# Designing a minibinder for an Eggerthellales phosphoesterase

The target is a phosphoesterase from Eggerthellales, possibly a single domain of it.

Target sequence: MKVGLVSDLHRQLPTAVMEALQGVDRILCAGDIEVEPILWELQTIAPVTAVKGNNDYGIDLPLSTTFILEGVRFFMVHRPQDIGTPADDVAVVVHGHTHIPRNEVIGGVHYINPGSPSYPRGGSDPSVAILILRDSAVERVEFISVGEYEKMPPRQG

Starting binder sequence: QPIYESREEAKAIIKIAIAEFREEMREYSSSGDSAEARRELRRRFRQMIWELYRRMEEAEKEHRHQ

A model of the two together, with the target as the first chain:
Amino acid sequence: MKVGLVSDLHRQLPTAVMEALQGVDRILCAGDIEVEPILWELQTIAPVTAVKGNNDYGIDLPLSTTFILEGVRFFMVHRPQDIGTPADDVAVVVHGHTHIPRNEVIGGVHYINPGSPSYPRGGSDPSVAILILRDSAVERVEFISVGEYEKMPPRQG
Amino acid sequence: QPIYESREEAKAIIKIAIAEFREEMREYSSSGDSAEARRELRRRFRQMIWELYRRMEEAEKEHRHQ
Repeated sequence: MKVGLVSDLHRQLPTAVMEALQGVDRILCAGDIEVEPILWELQTIAPVTAVKGNNDYGIDLPLSTTFILEGVRFFMVHRPQDIGTPADDVAVVVHGHTHIPRNEVIGGVHYINPGSPSYPRGGSDPSVAILILRDSAVERVEFISVGEYEKMPPRQG
Repeated sequence: QPIYESREEAKAIIKIAIAEFREEMREYSSSGDSAEARRELRRRFRQMIWELYRRMEEAEKEHRHQ
């Protein structure tokens, strides 16, 4: 199963994001979309599970959610400070907020932030992530650069 | 012309539009149409969705004014 992860789009949905997500079976959106049409467009690609970010005023989304995909239990919440201690059966935590890609394994749990396509921070590329699930486990996590300067040659002074 | 009278009606319209778009995209893939035709269909869908959203926001402002 291929799962697309996106977060912190902040009113923008670049064509490169839509292209990077083509062919996924599910989309997880970790919040801060700010406008509902972003969810509607993402839904043309695959079923979307989303949480409310701190800038999603008036959008009817839960603050956090838990679900199972391909035998893998997920917990998703926008802010990393709201993760707390995941339940014992959680294998993947997805979050956003920092605009910095994260792929860490702590205590056997994957902590994943796809970054921000619109406003990357910490010198990161604009990104989304692709999660490959197989045999009730995370097989692979990939980050895809989706910026206008996707992989510009370094400007050498 | 009235597009919808409530946010729930607008969401129902959007749900139908998404389903119709996905079916139309599937038909293009089955017919062997070019990738350019599919990109054009998506561009038109995007324009429609954002226009519906703008009108939904404007209608809600008019209700508050009244």

All structures and changes in binding described here are computer predictions rather than laboratory measurements.

## Around target W40 and P37

Would I18N with I49V be a step backward for this binder? Yes, predicted binding worsens relative to the parent sequence, meaning the best design so far. On binder helix 1, I18 rests against target W40, Q43 and T44, whereas asparagine offers only a hydrogen bond to the W40 backbone. On helix 2, V49 keeps the isoleucine's contacts with target P37 and W40. Lost nonpolar packing at position 18 is the likelier cause, and the parent sequence stays.

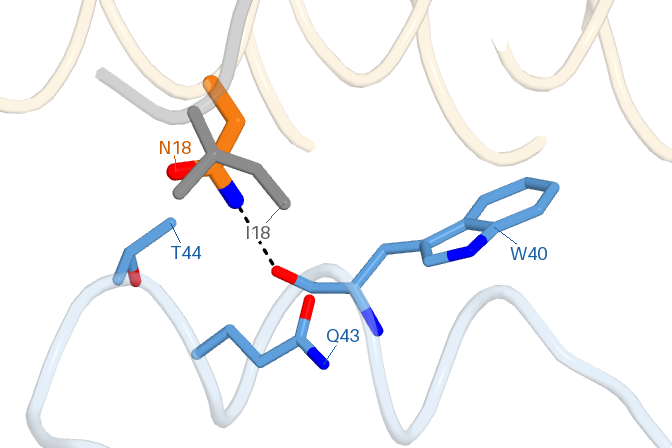
I18N beside target W40, Q43 and T44, with the old side chain in gray, the new one in orange and target residues in blue. These views use one predicted model apiece and draw its polar contacts as dashes; some don't hold up in repeat predictions, and the text doesn't count them.

Could R7Q with Y53H weaken the interaction with the target? Unlikely; it is expected to stay similar. Neutral glutamine gives up the salt bridge from binder R7 to target E36. Histidine, smaller than tyrosine, still lies against target P37 and W40 but no longer reaches V35. Both lost contacts seem dispensable here, but neither replacement is carried forward.

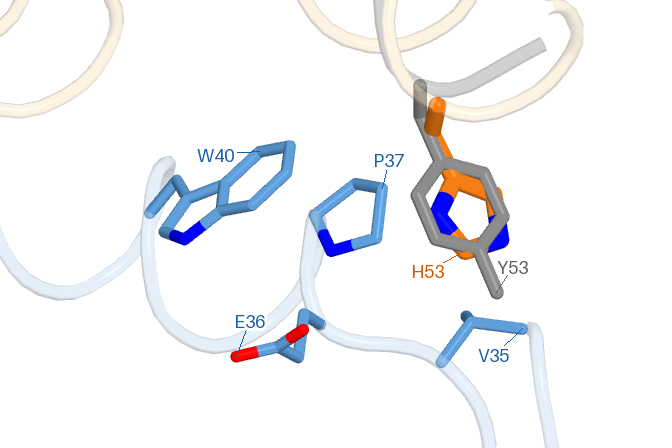
Y53H with target V35, E36, P37 and W40.

Does the binder attach better after I14Y and W50I? No, it is predicted to attach far less well, and it cannot be reliably placed on the target. In the parent sequence, I14 touches target W40, while W50 covers target V35 and P37 and hydrogen-bonds to E41. Isoleucine has neither tryptophan's broad ring nor its hydrogen-bond donor, and tyrosine may crowd W40. Either could be responsible, and both are dropped.

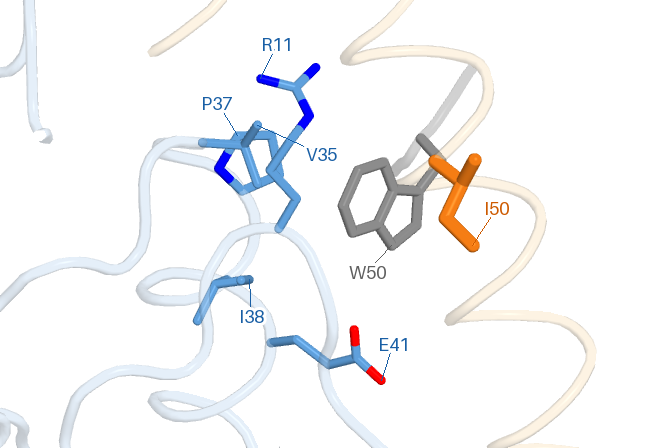
W50I with target R11, V35, P37, I38 and E41.

## Beside target T44 and E41

If R22N and F45E were adopted, would they be worth keeping? No, predicted binding declines sharply, leaving no trustworthy model of the complex. Binder R22 and F45 both lie against target T44, one from each helix. Asparagine shortens the reach of the first, and glutamate puts a charge where an aromatic ring was, which plausibly spoils the enclosure of T44.

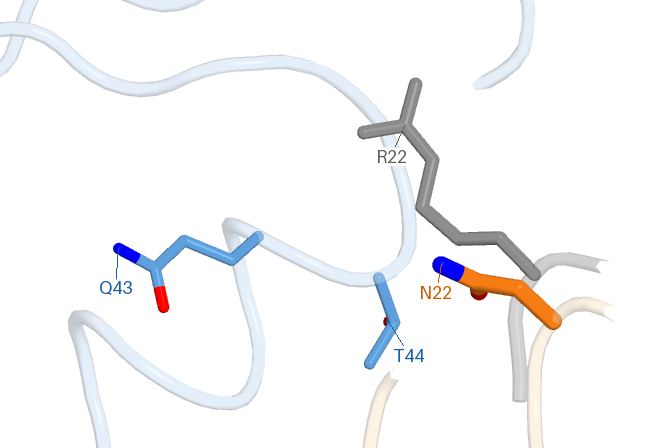
R22N beside target Q43 and T44.

Would I18P with R22K set the binder back? Yes, modelled binding is much worse, and the binder's position becomes uncertain. Lysine keeps the charge and much of the length of R22, which meets target T44. Proline removes the isoleucine that spans target W40, Q43 and T44, and it also interrupts helical hydrogen bonding. That makes it the stronger suspect, though the pair is tested only together.

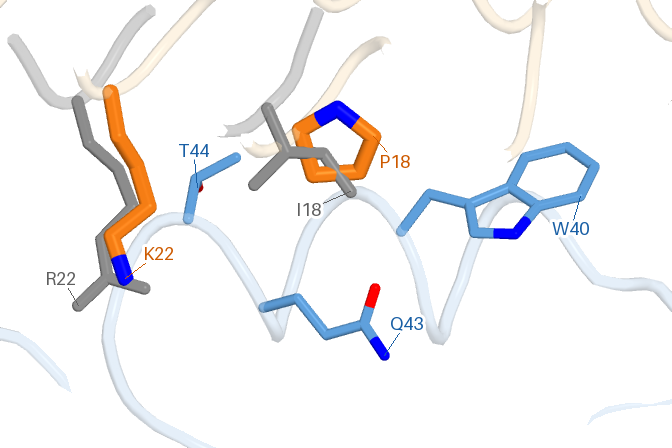
I18P and R22K facing target W40, Q43 and T44.

Could I14L with R46E weaken the interaction? Yes, a large weakening is predicted, with no dependable binding arrangement. Leucine is a mild change from the isoleucine next to target W40. Binder R46, however, lies along target E41, forms a salt bridge with it and hydrogen-bonds to the backbone of target L13. Glutamate can make neither bond and would probably repel E41. The parent sequence is still the starting design.

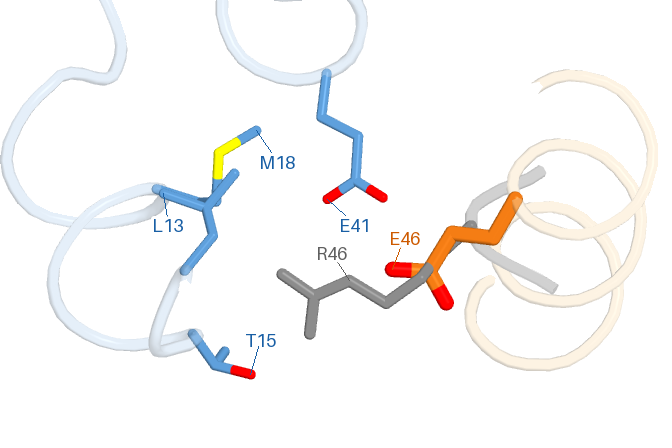
R46E with target L13, T15, M18 and E41.

## Target P37 and the rim at Q22

Would you say the binder attaches better after D33A and Y53W? Yes, it is predicted to attach better. Position 33, in the binder's loop, makes no lasting target contact as either residue. W53 covers target V35, P37 and W40 as tyrosine did, and nearby binder W50 now also reaches target I38. The larger ring may fit this nonpolar patch more fully, although a contribution from the loop cannot be excluded. Both replacements enter the parent sequence.

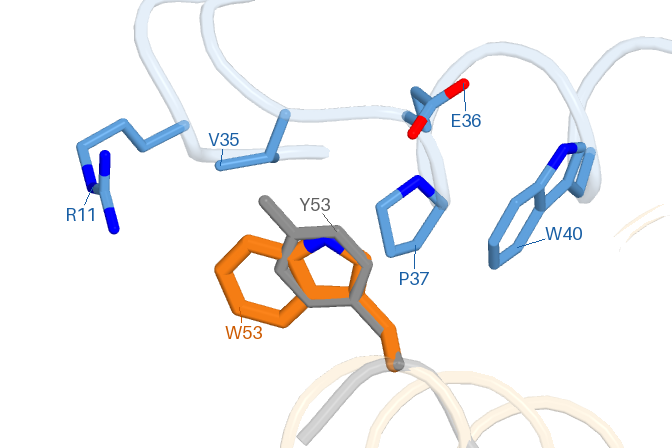
Y53W with target R11, V35, E36, P37 and W40.

If S29R and L52F were adopted, would they be worth keeping? Yes, computed binding improves, and both are carried forward. Binder S29 has no stable partner on the target, while the longer arginine reaches target Q22 with a hydrogen bond. Position 52 makes no consistent target contact before or after. The new bond may help, but so might better packing within the binder around F52.

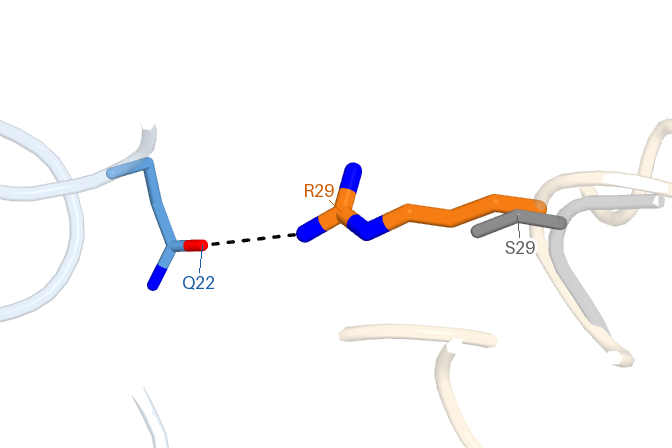
S29R beside target Q22.

## The two helices facing target E41 and T44

Would R39M with R46L be a step backward? Yes, a large one by prediction. Methionine loses the glancing contact of binder R39 with target E19. L46 still touches target E41 but cannot form the salt bridge or the hydrogen bond to the L13 backbone. Binder I18 also leaves target T44, and binder R22 loses the hydrogen bonds it now makes to the T44 and I45 backbone. A new salt bridge from binder K11 to target E36 does not compensate. Together with R46E, this suggests that position 46 needs a positive, hydrogen-bonding tip.

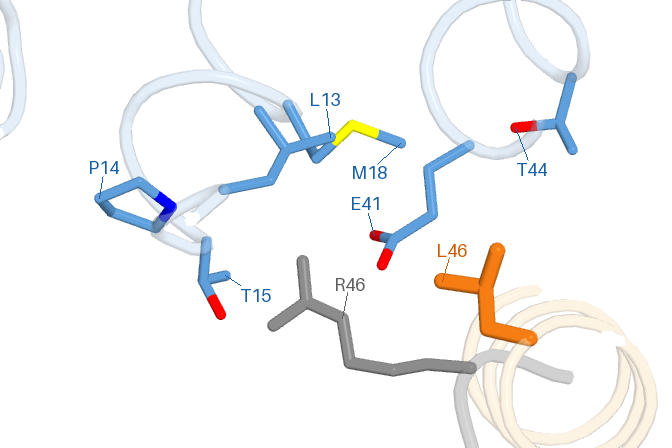
R46L with target L13, P14, T15, M18, E41 and T44.

Could R39Y with F45L weaken the interaction? Yes, it is expected to weaken it greatly. Y39 grazes target T15 instead of E19, and L45 still meets target T44. Binder K11 pairs with target E36 and binder I49 reaches target E41, but binder R22 again loses both backbone hydrogen bonds. The small changes at the replaced sites do not explain so large a drop. R39 is replaced in this trial and the previous one, so it may matter more than its faint contact suggests.

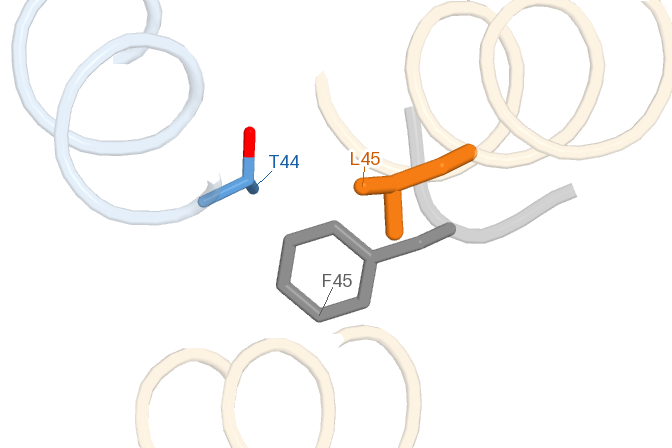
F45L beside target T44.

Does the binder attach better after R22L and F45A? No, it is predicted to attach less well. L22 keeps contact with target T44, but its hydrocarbon side chain cannot hydrogen-bond to the backbone of T44 and I45. Alanine at 45 falls short of T44 altogether. These losses appear to outweigh a new contact between binder I49 and target E41, and the parent sequence stands.

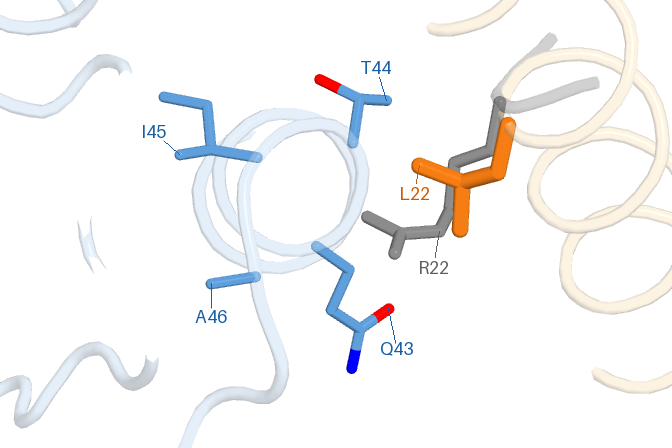
R22L with target Q43, T44, I45 and A46.

## From target D60 across W40 to T44

If I14A and E57M were adopted, would they be worth keeping? Yes, predicted binding improves, and both join the parent sequence. A14 still touches target W40, and position 57 has no regular target contact in either form. Binder F52 now reaches W40 and binder R7 hydrogen-bonds to the backbone of target G58, while binder I49 leaves target P37 and binder E8 approaches the like-charged target D60. A smaller residue at 14 may let the helices settle differently around W40, though the effect of E57M is not separated.

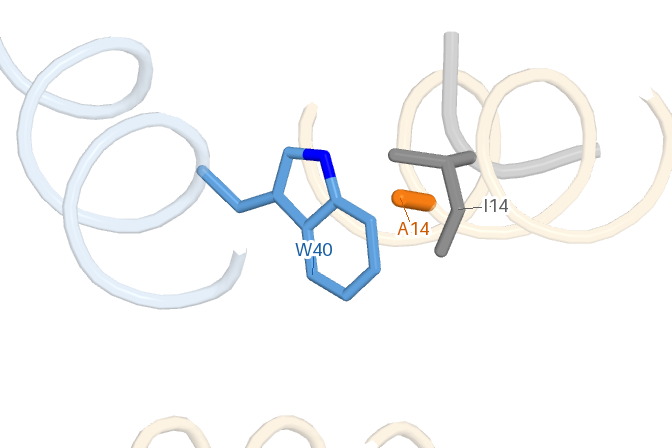
I14A beside target W40.

Would F21Q with R22P be a step backward? Yes, predicted binding falls steeply, and no convincing complex emerges. In the parent sequence both residues press against target T44, and R22 also hydrogen-bonds to its backbone. Glutamine replaces a nonpolar ring with a polar amide, while proline removes the arginine's bond and probably distorts helix 1.

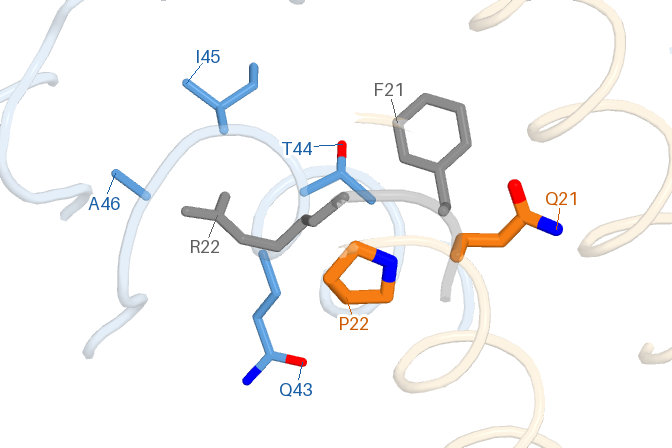
F21Q and R22P with target Q43, T44, I45 and A46.

Could K11R with S31A weaken the interaction? Unlikely; it should stay similar, according to the prediction. Binder K11 forms a salt bridge with target D60. Arginine instead lies against target E36, pairs with its charge and hydrogen-bonds to the G58 backbone. Binder R7 loses its own bridge to E36, and binder E8 is no longer close to D60. Position 31 stays clear of the target. This looks like an even exchange of partners, and the parent sequence is retained.

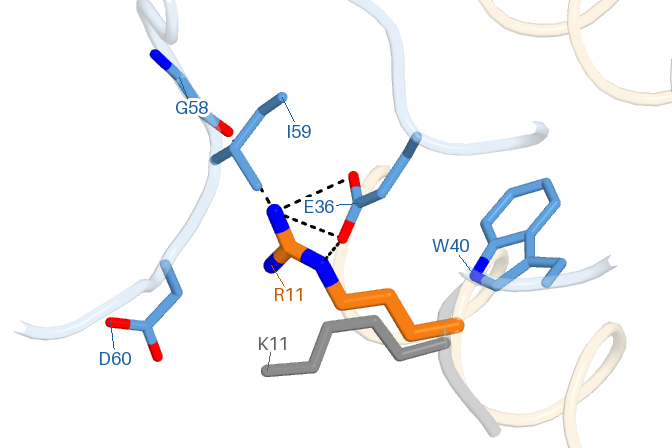
K11R with target E36, W40, G58, I59 and D60.

Does the binder attach better after A14I and F45M? No, it is predicted to attach less well. The restored isoleucine touches target W40 as alanine does, but methionine loses the phenylalanine's contact with target T44. Binder R22 moves its backbone hydrogen bond from T44 to Q43, and binder I49 gains contacts with target P37 and E41. The result fits a preference for a small residue at 14, a ring at 45, or both. Neither replacement is kept.

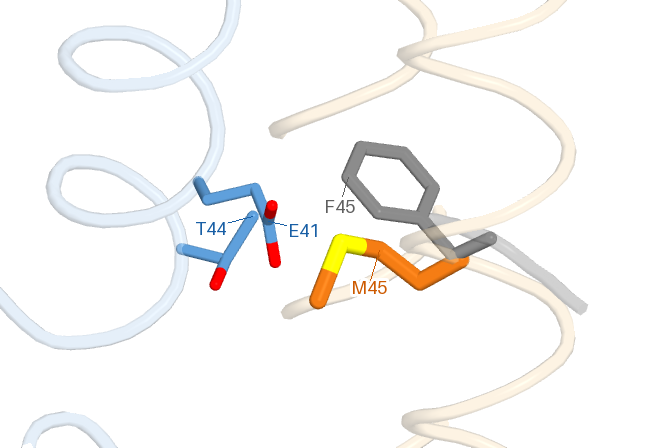
F45M with target E41 and T44.

## The flanks of the interface

If R26A and R54E were adopted, would they be worth keeping? Not especially; predicted binding barely changes, and they are left out. Neither binder position holds a steady target contact before or after, which probably explains why removing one charge and reversing another matters so little.

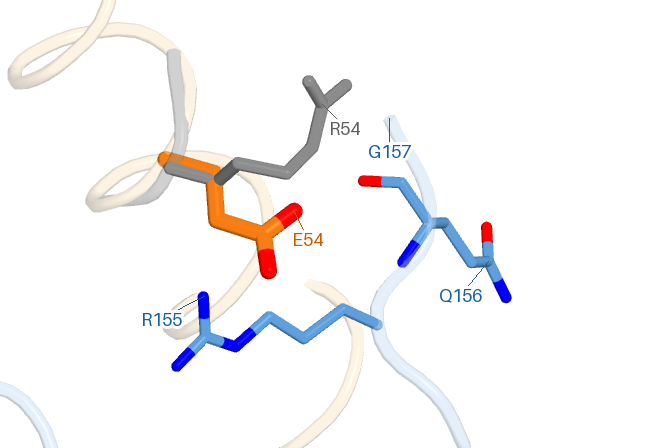
R54E near target R155, Q156 and G157.

Would L41M with H65A be a step backward? No, the prediction is more like standing still. Both positions lie on binder helix 2 and engage the target in neither form. Hydrogen bonds appear from binder R22 to the target Q43 backbone and from binder R29 to target Q22, the latter evidently coming and going between models. They bring no clear gain, so the parent sequence is unchanged.

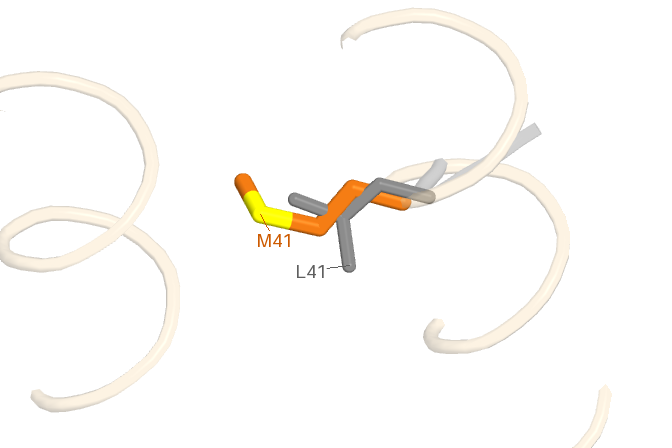
L41M, with no target residue close enough to be drawn.

## What the target asks of a binder

The best design carries I14A, S29R, D33A, L52F, Y53W and E57M. It is predicted to bind far better than the starting design, and its interface is modelled with confidence.

Final binder sequence: QPIYESREEAKAIAKIAIAEFREEMREYRSSGASAEARRELRRRFRQMIWEFWRRMMEAEKEHRHQ

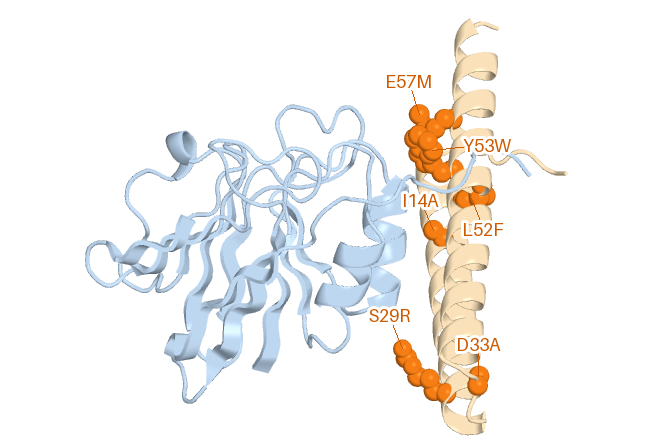
The final complex, with the target in pale blue, the binder in pale orange and side chains that differ from the start as orange spheres.

The predictions favor nonpolar cover for target V35, P37, I38 and W40. Binder W50 and W53 supply broad rings, which in the final model also hydrogen-bond to target E41 and E36, respectively. Binder I18, I49, F52 and a small A14 complete the packing around W40.

At target T44, the favored arrangement is binder I18 with aromatic F21 and F45, plus R22 and R42 as long hydrogen-bond donors. Arginine is favored at binder position 46, where it serves both target E41 and the L13 backbone, and R39 is prudent to keep. The charged edge at binder positions 7 and 11 appears more forgiving, as do positions 26, 31, 41, 54 and 65.

The predictions argue against prolines within helix 1, polar residues at 18 or 21, smaller or charged substitutes for F45, shrinking W50, and losing the positive charge at 46. Because every trial changes two residues, these preferences are inferences from pairs of replacements.